A phenylalanine on one strand of the target, a uracil-DNA glycosylase-like protein from Radiomyces spectabilis, meets two helices and a loop of the starting 70-residue minibinder. Every structure and every judgment of binding here is computed, not measured.

Target sequence: MSNYFIPDLVRYDCPVLFVGINPSDKAPFRTKNHFFGGRGNCFWTCFSNSDRYLNRQKGLLREQYDATADKTVFDRYNVGFVNLVPRPTTTSKQLEADEIAEGVRHTTNKIKRFRPKVVCCVGKIVFQHLFNQNPAIGPQDVVLPWDNGAGASKVFVMPSTSKLGATYSLEFKQQ

Starting binder: MSDELLEAAWEVLSSVDWSKYDDDDPTEEGASEIFLAPLVVLIAAARSDDDDDDDEDFEDLRDLRRLFGR

Predicted complex (target, then binder):
Amino acid sequence: MSNYFIPDLVRYDCPVLFVGINPSDKAPFRTKNHFFGGRGNCFWTCFSNSDRYLNRQKGLLREQYDATADKTVFDRYNVGFVNLVPRPTTTSKQLEADEIAEGVRHTTNKIKRFRPKVVCCVGKIVFQHLFNQNPAIGPQDVVLPWDNGAGASKVFVMPSTSKLGATYSLEFKQQ
Amino acid sequence: MSDELLEAAWEVLSSVDWSKYDDDDPTEEGASEIFLAPLVVLIAAARSDDDDDDDEDFEDLRDLRRLFGR
Repeated sequence: MSNYFIPDLVRYDCPVLFVGINPSDKAPFRTKNHFFGGRGNCFWTCFSNSDRYLNRQKGLLREQYDATADKTVFDRYNVGFVNLVPRPTTTSKQLEADEIAEGVRHTTNKIKRFRPKVVCCVGKIVFQHLFNQNPAIGPQDVVLPWDNGAGASKVFVMPSTSKLGATYSLEFKQQ
Repeated sequence: MSDELLEAAWEVLSSVDWSKYDDDDPTEEGASEIFLAPLVVLIAAARSDDDDDDDEDFEDLRDLRRLFGR
């Protein structure tokens, strides 16, 4: 049940690439093969709700998505998705140092090859592994230069969405 | 050039005070506000592919500053 695979959703020159840490081995069957599909993960709720804050009503997301829409969002809006480490675990603390190092190498190479404009690290831990620095939330001073020498990816750090989802789940259960 | 809007969007995001969001357990409102950043980048990228040159693009950036800052 916990041994499943989430294929990368990448193409050349995506404006945004989301980088998660690794899949959850506690994901429901419906969402287990989808990015940020773990139980209580609030990525898709936050992403969908953000469109409500834009005043122009020309936002990319006109719908309330859940994790089953990751391929649709990729195809329709050119939003990329990868995980730093492909192995599902209950918590990211269960990841071994060697698989993290290999994941960092592969993810860095994907970014350099596919040239996303902005890399959004979902969780400070993703950034910490990629850059060996402790970040604040928001845009970062470091960049990832591309293999073709034509530019570099900018980096943005977001909080972990699994922590946010757990908080909201607890509150709503008490109703 | 098509990167002009993306650079403008990034400059707005870089001017925001993100320290109020640097919490391990943000509220739903706070988390959704942070997710506006990748959406602004996506909107800027989509408009860079169009040859339409209007003020609507900069109104989005002003709205973003209001939400995050003043």

That residue is the target's Phe156. The binder's second helix runs past it along a largely hydrophobic surface, with the first and third helices at either side. Each mutant is made from the incumbent, the best binder so far, and compared with it.

Problem: Binder Leu36, in the second helix, rests against the target's Ser50, Tyr53 and Leu54. What does L36A do?

Solution: The mutant is predicted to bind better and becomes the incumbent. Ala36 only grazes target Ser50, while binder Val40 now reaches target Leu54. A smaller side chain may let the helix settle more comfortably.

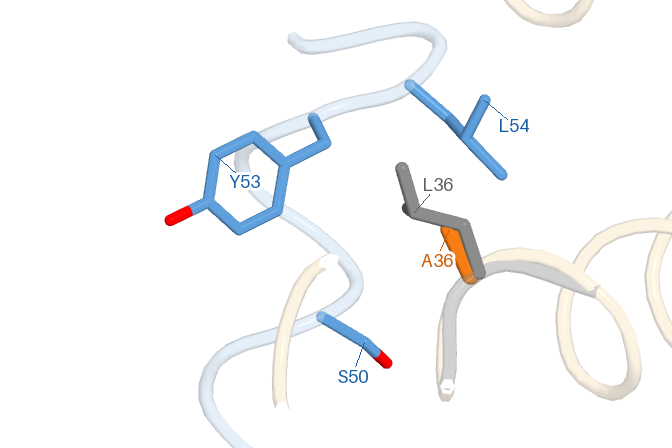
L36A beside target Ser50, Tyr53 and Leu54, with the old side chain gray, the new one orange and target residues blue. Throughout, dashed lines are the polar contacts of just the one model drawn; the text counts only contacts that most of the models share.

Problem: In the second helix, Ala31 touches target Cys46, Glu33 touches target Tyr53, and Leu42 meets target Pro15, Val16, Phe47, Leu60 and Val79. Binder Asp57 has no lasting contact. How does A31L+E33I+L42I+D57S fare?

Solution: It outperforms in silico, and all four mutations are kept. Leu31 extends to target Pro159 and Thr161, Ile33 stays on Tyr53, and Ile42 retains Val16, Phe47 and Val79. Ser57 remains free. Added hydrophobic coverage may help, but no single mutation can take the credit.

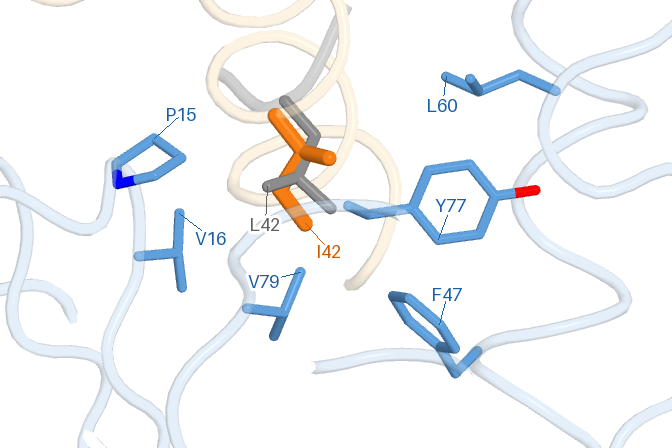
L42I among target Pro15, Val16, Phe47, Leu60, Tyr77 and Val79.

Problem: Binder Phe35 nestles among target Phe18, Phe43, Cys46, Phe47, Met158 and Thr161, and Ile34 lies on target Phe156, Met158 and Pro159. Binder Glu28 skims the target helix around Cys46, and Asp60 hydrogen-bonds to target Gln57. What follows from E28V+I34F+F35G+D60W?

Solution: Predicted affinity is far lower, so the incumbent stays. Gly35 merely brushes target Ser50, Phe34 shifts toward Ile137, Val28 meets Tyr168 and Trp60 meets Leu60. The likeliest culprit is glycine, which empties a hydrophobic pocket and tends to destabilize helices.

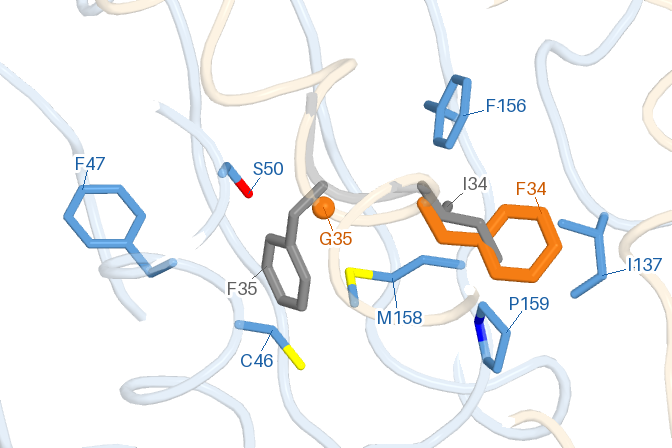
F35G and I34F near target Cys46, Phe47, Phe156 and Met158.

Problem: Binder Asp52, in a loop, and Phe68, in the third helix, make no consistent contact with the target. What is the effect of D52E+F68L?

Solution: The mutant is predicted to bind much better and takes over as incumbent. Neither new residue holds a contact either. Elsewhere, binder Glu29 gains target Tyr53, Ile42 gains Phe18 and Ile43 gains Tyr77, while other contacts lapse. The effect may be indirect, and the contacts do not explain its size.

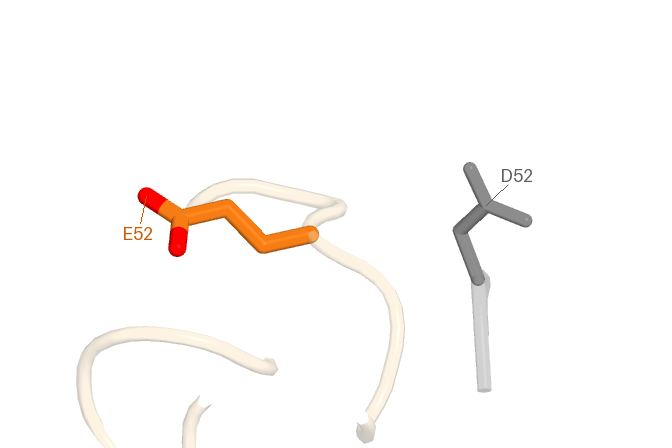
D52E, with the old binder laid onto the new pose and no target residue near enough to draw.

Problem: Binder Ile42 sits among target Val16, Phe18, Phe47, Tyr77 and Val79. In the third helix, Asp63 touches target Leu54, hydrogen-bonds to Asn55 and forms a salt bridge with Lys58. How does I42Y+D63F compare?

Solution: It underperforms badly in silico and is dropped. Tyr42 loses target Val16, Phe18 and Phe47 and picks up Pro15 and Leu60. Phe63 reaches Tyr53 but cannot make the polar bonds. An oversized ring in the pocket, the lost charge pair, or both could be responsible.

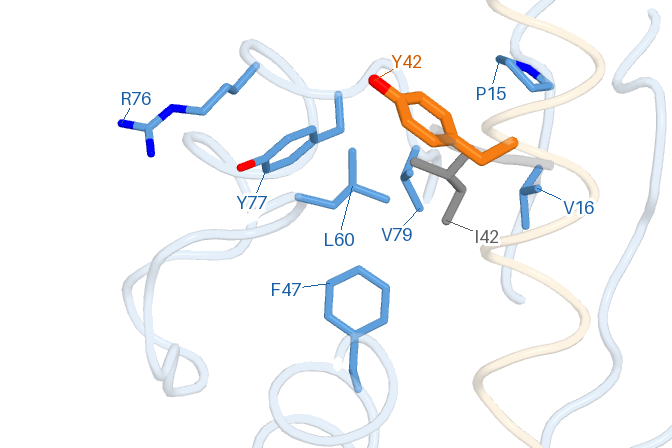
I42Y with target Pro15, Val16, Phe47, Leu60, Tyr77 and Val79.

Problem: In the first helix, Leu13 contacts target Pro139 and Phe156, and Ser14 just reaches Pro139. What happens with L13I+S14F?

Solution: The pair is expected to hurt and is not kept. Ile13 has the same partners, and Phe14 spreads over target Pro139, Gln140 and Asp141, but binder Ile42 loses Phe18 and Ile43 loses Tyr77. Covering a partly polar loop with an aromatic ring may offer little in return.

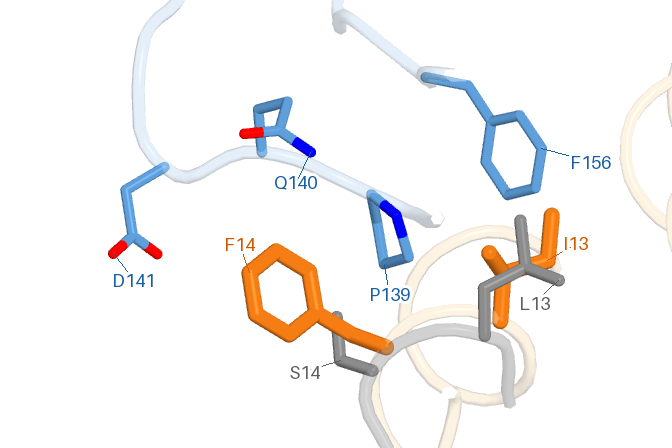
L13I and S14F beside target Pro139, Gln140, Asp141 and Phe156.

Problem: Binder Ala36 now lies against target Leu54. What does A36I bring?

Solution: It is predicted to be highly damaging, and alanine stays. Ile36 meets target Tyr53 instead, and the binder's first helix loses contacts with Pro139, Lys154 and Phe156. Since leucine also trailed alanine here, bulk probably pushes the binder out of position.

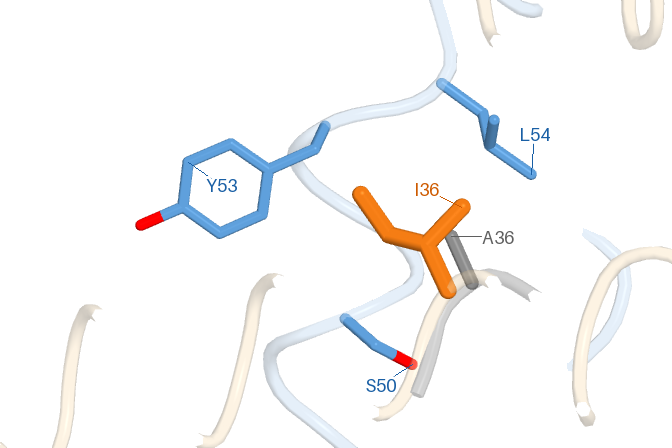
A36I next to target Ser50, Tyr53 and Leu54.

Problem: Binder Leu67, late in the third helix, leans on target Tyr53. Does L67I change the prediction?

Solution: Predicted affinity is lower, so leucine remains. Ile67 still touches the tyrosine, but binder Glu29 and Ser32 no longer do. Branching close to the backbone may disturb the helix or the fit around this ring.

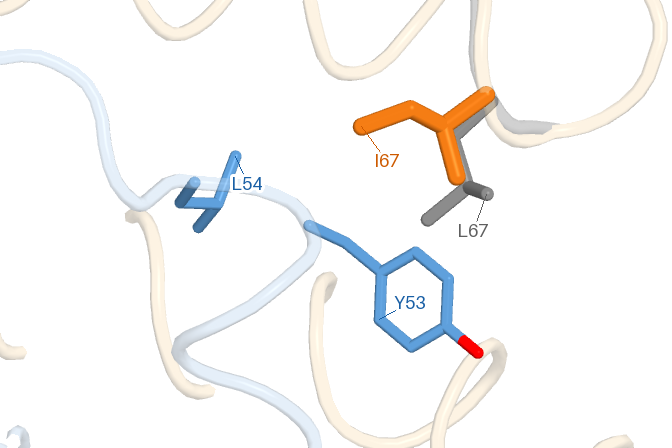
L67I with target Tyr53 and Leu54.

Problem: Along the second helix, Glu28 touches target Cys42 and Cys46, Leu31 touches Cys46 and Pro159, Ile33 touches Tyr53, and Ile43 touches Leu60 and Tyr77. What comes of E28A+L31A+I33E+I43L?

Solution: The mutant is predicted to bind far worse and is set aside. Ala28 moves to target Tyr168, Ala31 hardly reaches Cys46, Glu33 stays on Tyr53, and Leu43 loses Tyr77. Thinner hydrophobic coverage is a plausible cause, though the mutations cannot be separated.

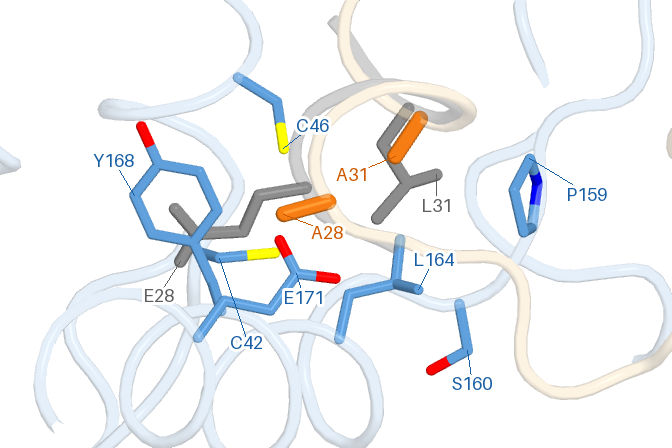
L31A and E28A near target Cys42, Cys46, Pro159 and Tyr168.

Problem: Binder Leu6, in the first helix, lies along target Lys117 and Lys154. How does L6Q perform?

Solution: It is expected to hurt greatly and is discarded. Gln6 only skims target Pro15 and Lys117, while binder Leu13 loses Pro139 and Phe156. Lysine has a long hydrocarbon stem, and leucine probably uses those stems to steady this helix.

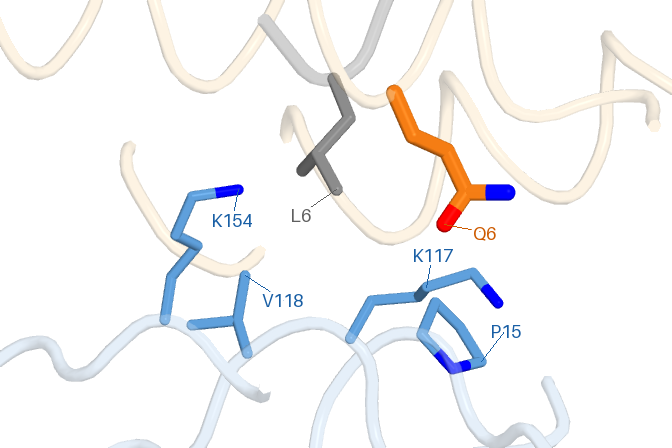
L6Q beside target Pro15, Lys117, Val118 and Lys154.

Problem: Binder Asp22, in the loop after the first helix, forms a salt bridge with target Lys124 and touches Ile137. What does D22L do?

Solution: It underperforms in silico, and aspartate is retained. Leu22 gives up both partners and just brushes target Pro159. The charge pair apparently matters more here than a hydrophobic side chain.

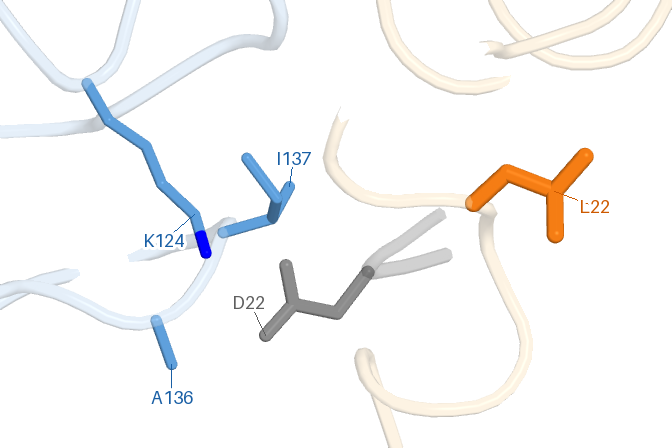
D22L near target Lys124, Ala136 and Ile137.

Problem: Binder Leu39, in the second helix, contacts target Ser50, Asp51 and Leu61, and Leu64, in the third, contacts target Leu54. What is predicted for L39M+L64R?

Solution: Predicted affinity is much lower, and the incumbent stands. Met39 trades target Leu61 for Phe47 and Leu54, and Arg64 adds a hydrogen bond to Asn55. However, binder Leu13 and Trp18 lose contacts across the interface, suggesting that the longer side chains shift the whole binder.

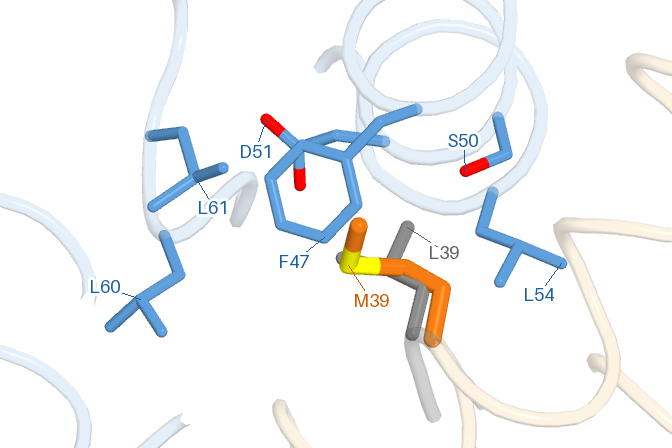
L39M among target Phe47, Ser50, Asp51, Leu54, Leu60 and Leu61.

Problem: Binder Ala36 touches target Leu54, and Ile42 occupies the pocket lined by target Val16, Phe18, Phe47, Tyr77 and Val79. How does A36L+I42L, a return to both starting residues, fare?

Solution: It is predicted to bind much worse and is not adopted. Leu36 regains target Ser50 and Tyr53, while Leu42 swaps Phe18 and Tyr77 for Pro15 and Leu60. The first helix loses the same contacts as with A36I, which points to crowding at position 36, although Leu42 may contribute.

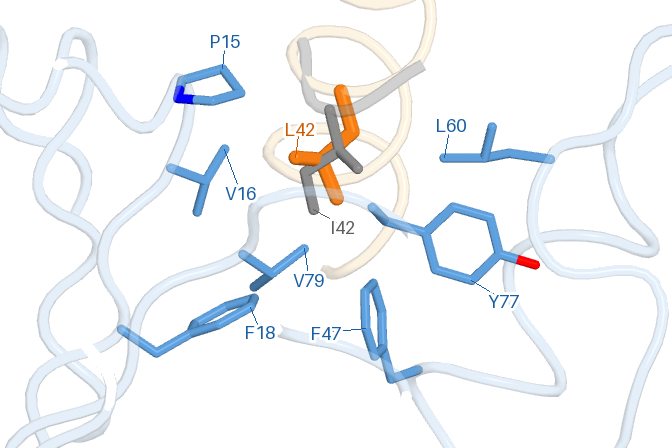
I42L with target Val16, Phe18, Phe47, Tyr77 and Val79.

Problem: Binder Leu13 and Ile34 both touch target Phe156, with Leu13 also on Pro139 and Ile34 on Met158 and Pro159. Binder Ile43 meets target Leu60 and Tyr77, and Leu64 meets Leu54. What results from L13K+I34V+I43V+L64Q?

Solution: The set is predicted to be very damaging and is left behind. Lys13 loses target Phe156, Val34 exchanges Pro159 for Ile137, Val43 loses Tyr77, and Gln64 disengages. Each replacement is smaller or more polar, so the losses may accumulate.

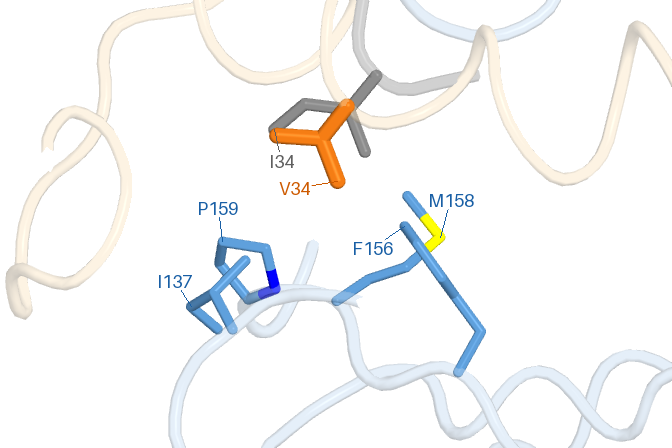
I34V beside target Ile137, Phe156, Met158 and Pro159.

Problem: Binder Trp10, in the first helix, spans target Val118, Pro139, Lys154, Val155 and Phe156, and Ser32 touches target Cys46 and Tyr53. Binder Asp3 and Glu59 graze target Lys117 and Lys58, respectively. What about D3N+W10F+S32G+E59A?

Solution: Predicted affinity is lower, and none is carried forward. Phe10 falls short of target Val155 and Phe156, Gly32 keeps only faint contact, and Asn3 and Ala59 have no stable partners. The smaller ring may be responsible, as may the glycine or the lost charges.

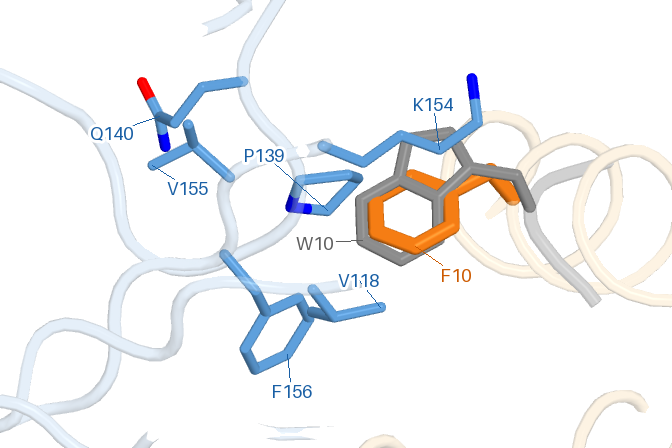
W10F with target Val118, Pro139, Lys154, Val155 and Phe156.

Problem: Binder Glu29, in the second helix, rests on target Tyr53, and Asp60, in the third, forms a salt bridge with target Lys58. How does E29S+D60H compare?

Solution: It underperforms by a wide margin in silico and is dropped. Ser29 scarcely reaches the tyrosine, and His60 only skirts target Leu54 and Asn55. Losing the salt bridge, the longer side chain against the ring, or both could account for this.

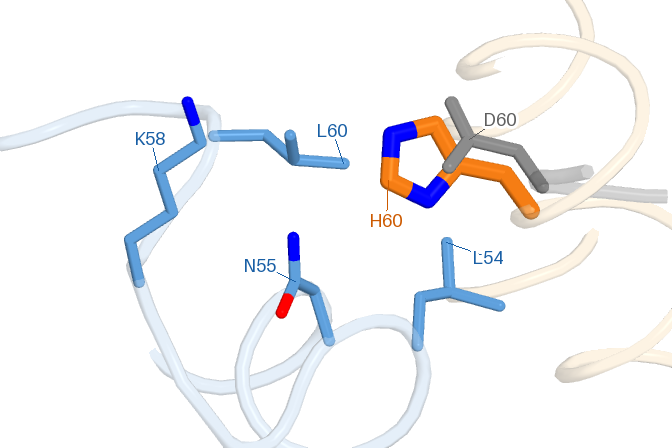
D60H near target Leu54, Asn55, Lys58 and Leu60.

Problem: Binder Glu28, at the start of the second helix, touches target Cys42 and Cys46. What is the effect of E28M?

Solution: It is predicted to be tolerated, with about equal binding, so the incumbent stays. Met28 keeps both cysteines and adds target Thr45 and Tyr168. The charge seems dispensable here, and extra contact alone brings no evident gain.

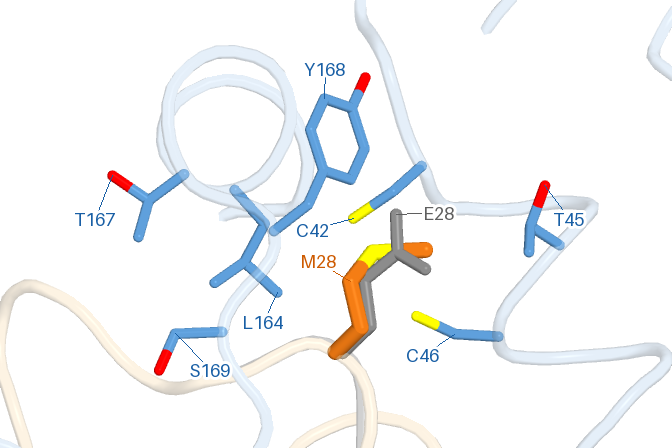
E28M with target Cys42, Thr45, Cys46 and Tyr168.

Problem: Binder Ser32, in the second helix, fits against target Cys46 and Tyr53. What does S32Q do?

Solution: It is expected to hurt considerably, and serine stays. Gln32 moves to target Ser50, with a backbone hydrogen bond, while binder Phe35 loses Phe18 and Glu29 loses Tyr53. The space is probably too tight for glutamine.

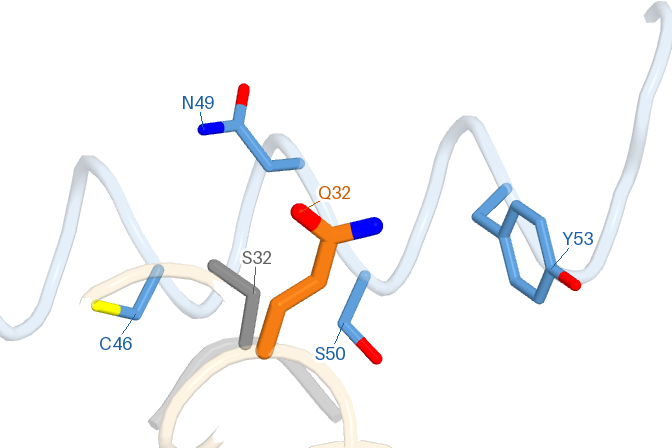
S32Q beside target Cys46, Asn49, Ser50 and Tyr53.

The best design overall carries A31L+E33I+L36A+L42I+D52E+D57S+F68L. It has a confidently modelled interface and is predicted to bind far better than the starting binder.

Final binder: MSDELLEAAWEVLSSVDWSKYDDDDPTEEGLSIIFAAPLVVIIAAARSDDDEDDDESFEDLRDLRRLLGR

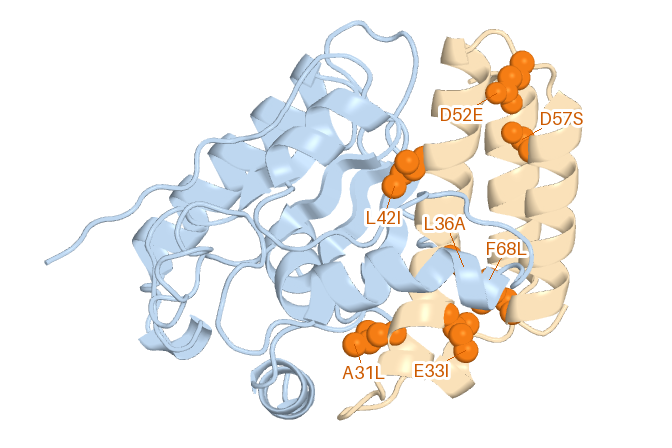
The final complex, with the target pale blue, the binder pale orange and side chains that differ from the start as orange spheres.

The predictions favor a binder with a closely fitted hydrophobic central helix. Binder Phe35 fills the pocket around target Phe43, Phe47 and Met158, Ile42 fills the one around Val16, Phe18 and Val79, and Leu31, Ile34, Leu39 and Ile43 extend the coverage. These preferences come from combined mutations, so each is tentative.

Single mutations give firmer guidance. The predictions favor small residues at binder positions 32 and 36, facing the target helix from Cys46 to Leu54. They also favor Leu6 along target Lys117 and Lys154, Leu67 against Tyr53, and Asp22 opposite Lys124. Less directly, they support binder Trp10 and Leu13 over target Pro139 and Phe156, and Asp60 and Asp63 near Lys58.

The changes they disfavor are added bulk where the helices approach closely, smaller or polar replacements for hydrophobic anchors, and broken salt bridges. More contact is no guarantee of higher predicted affinity, and positions off the interface, such as the binder's 52 and 68, can still matter.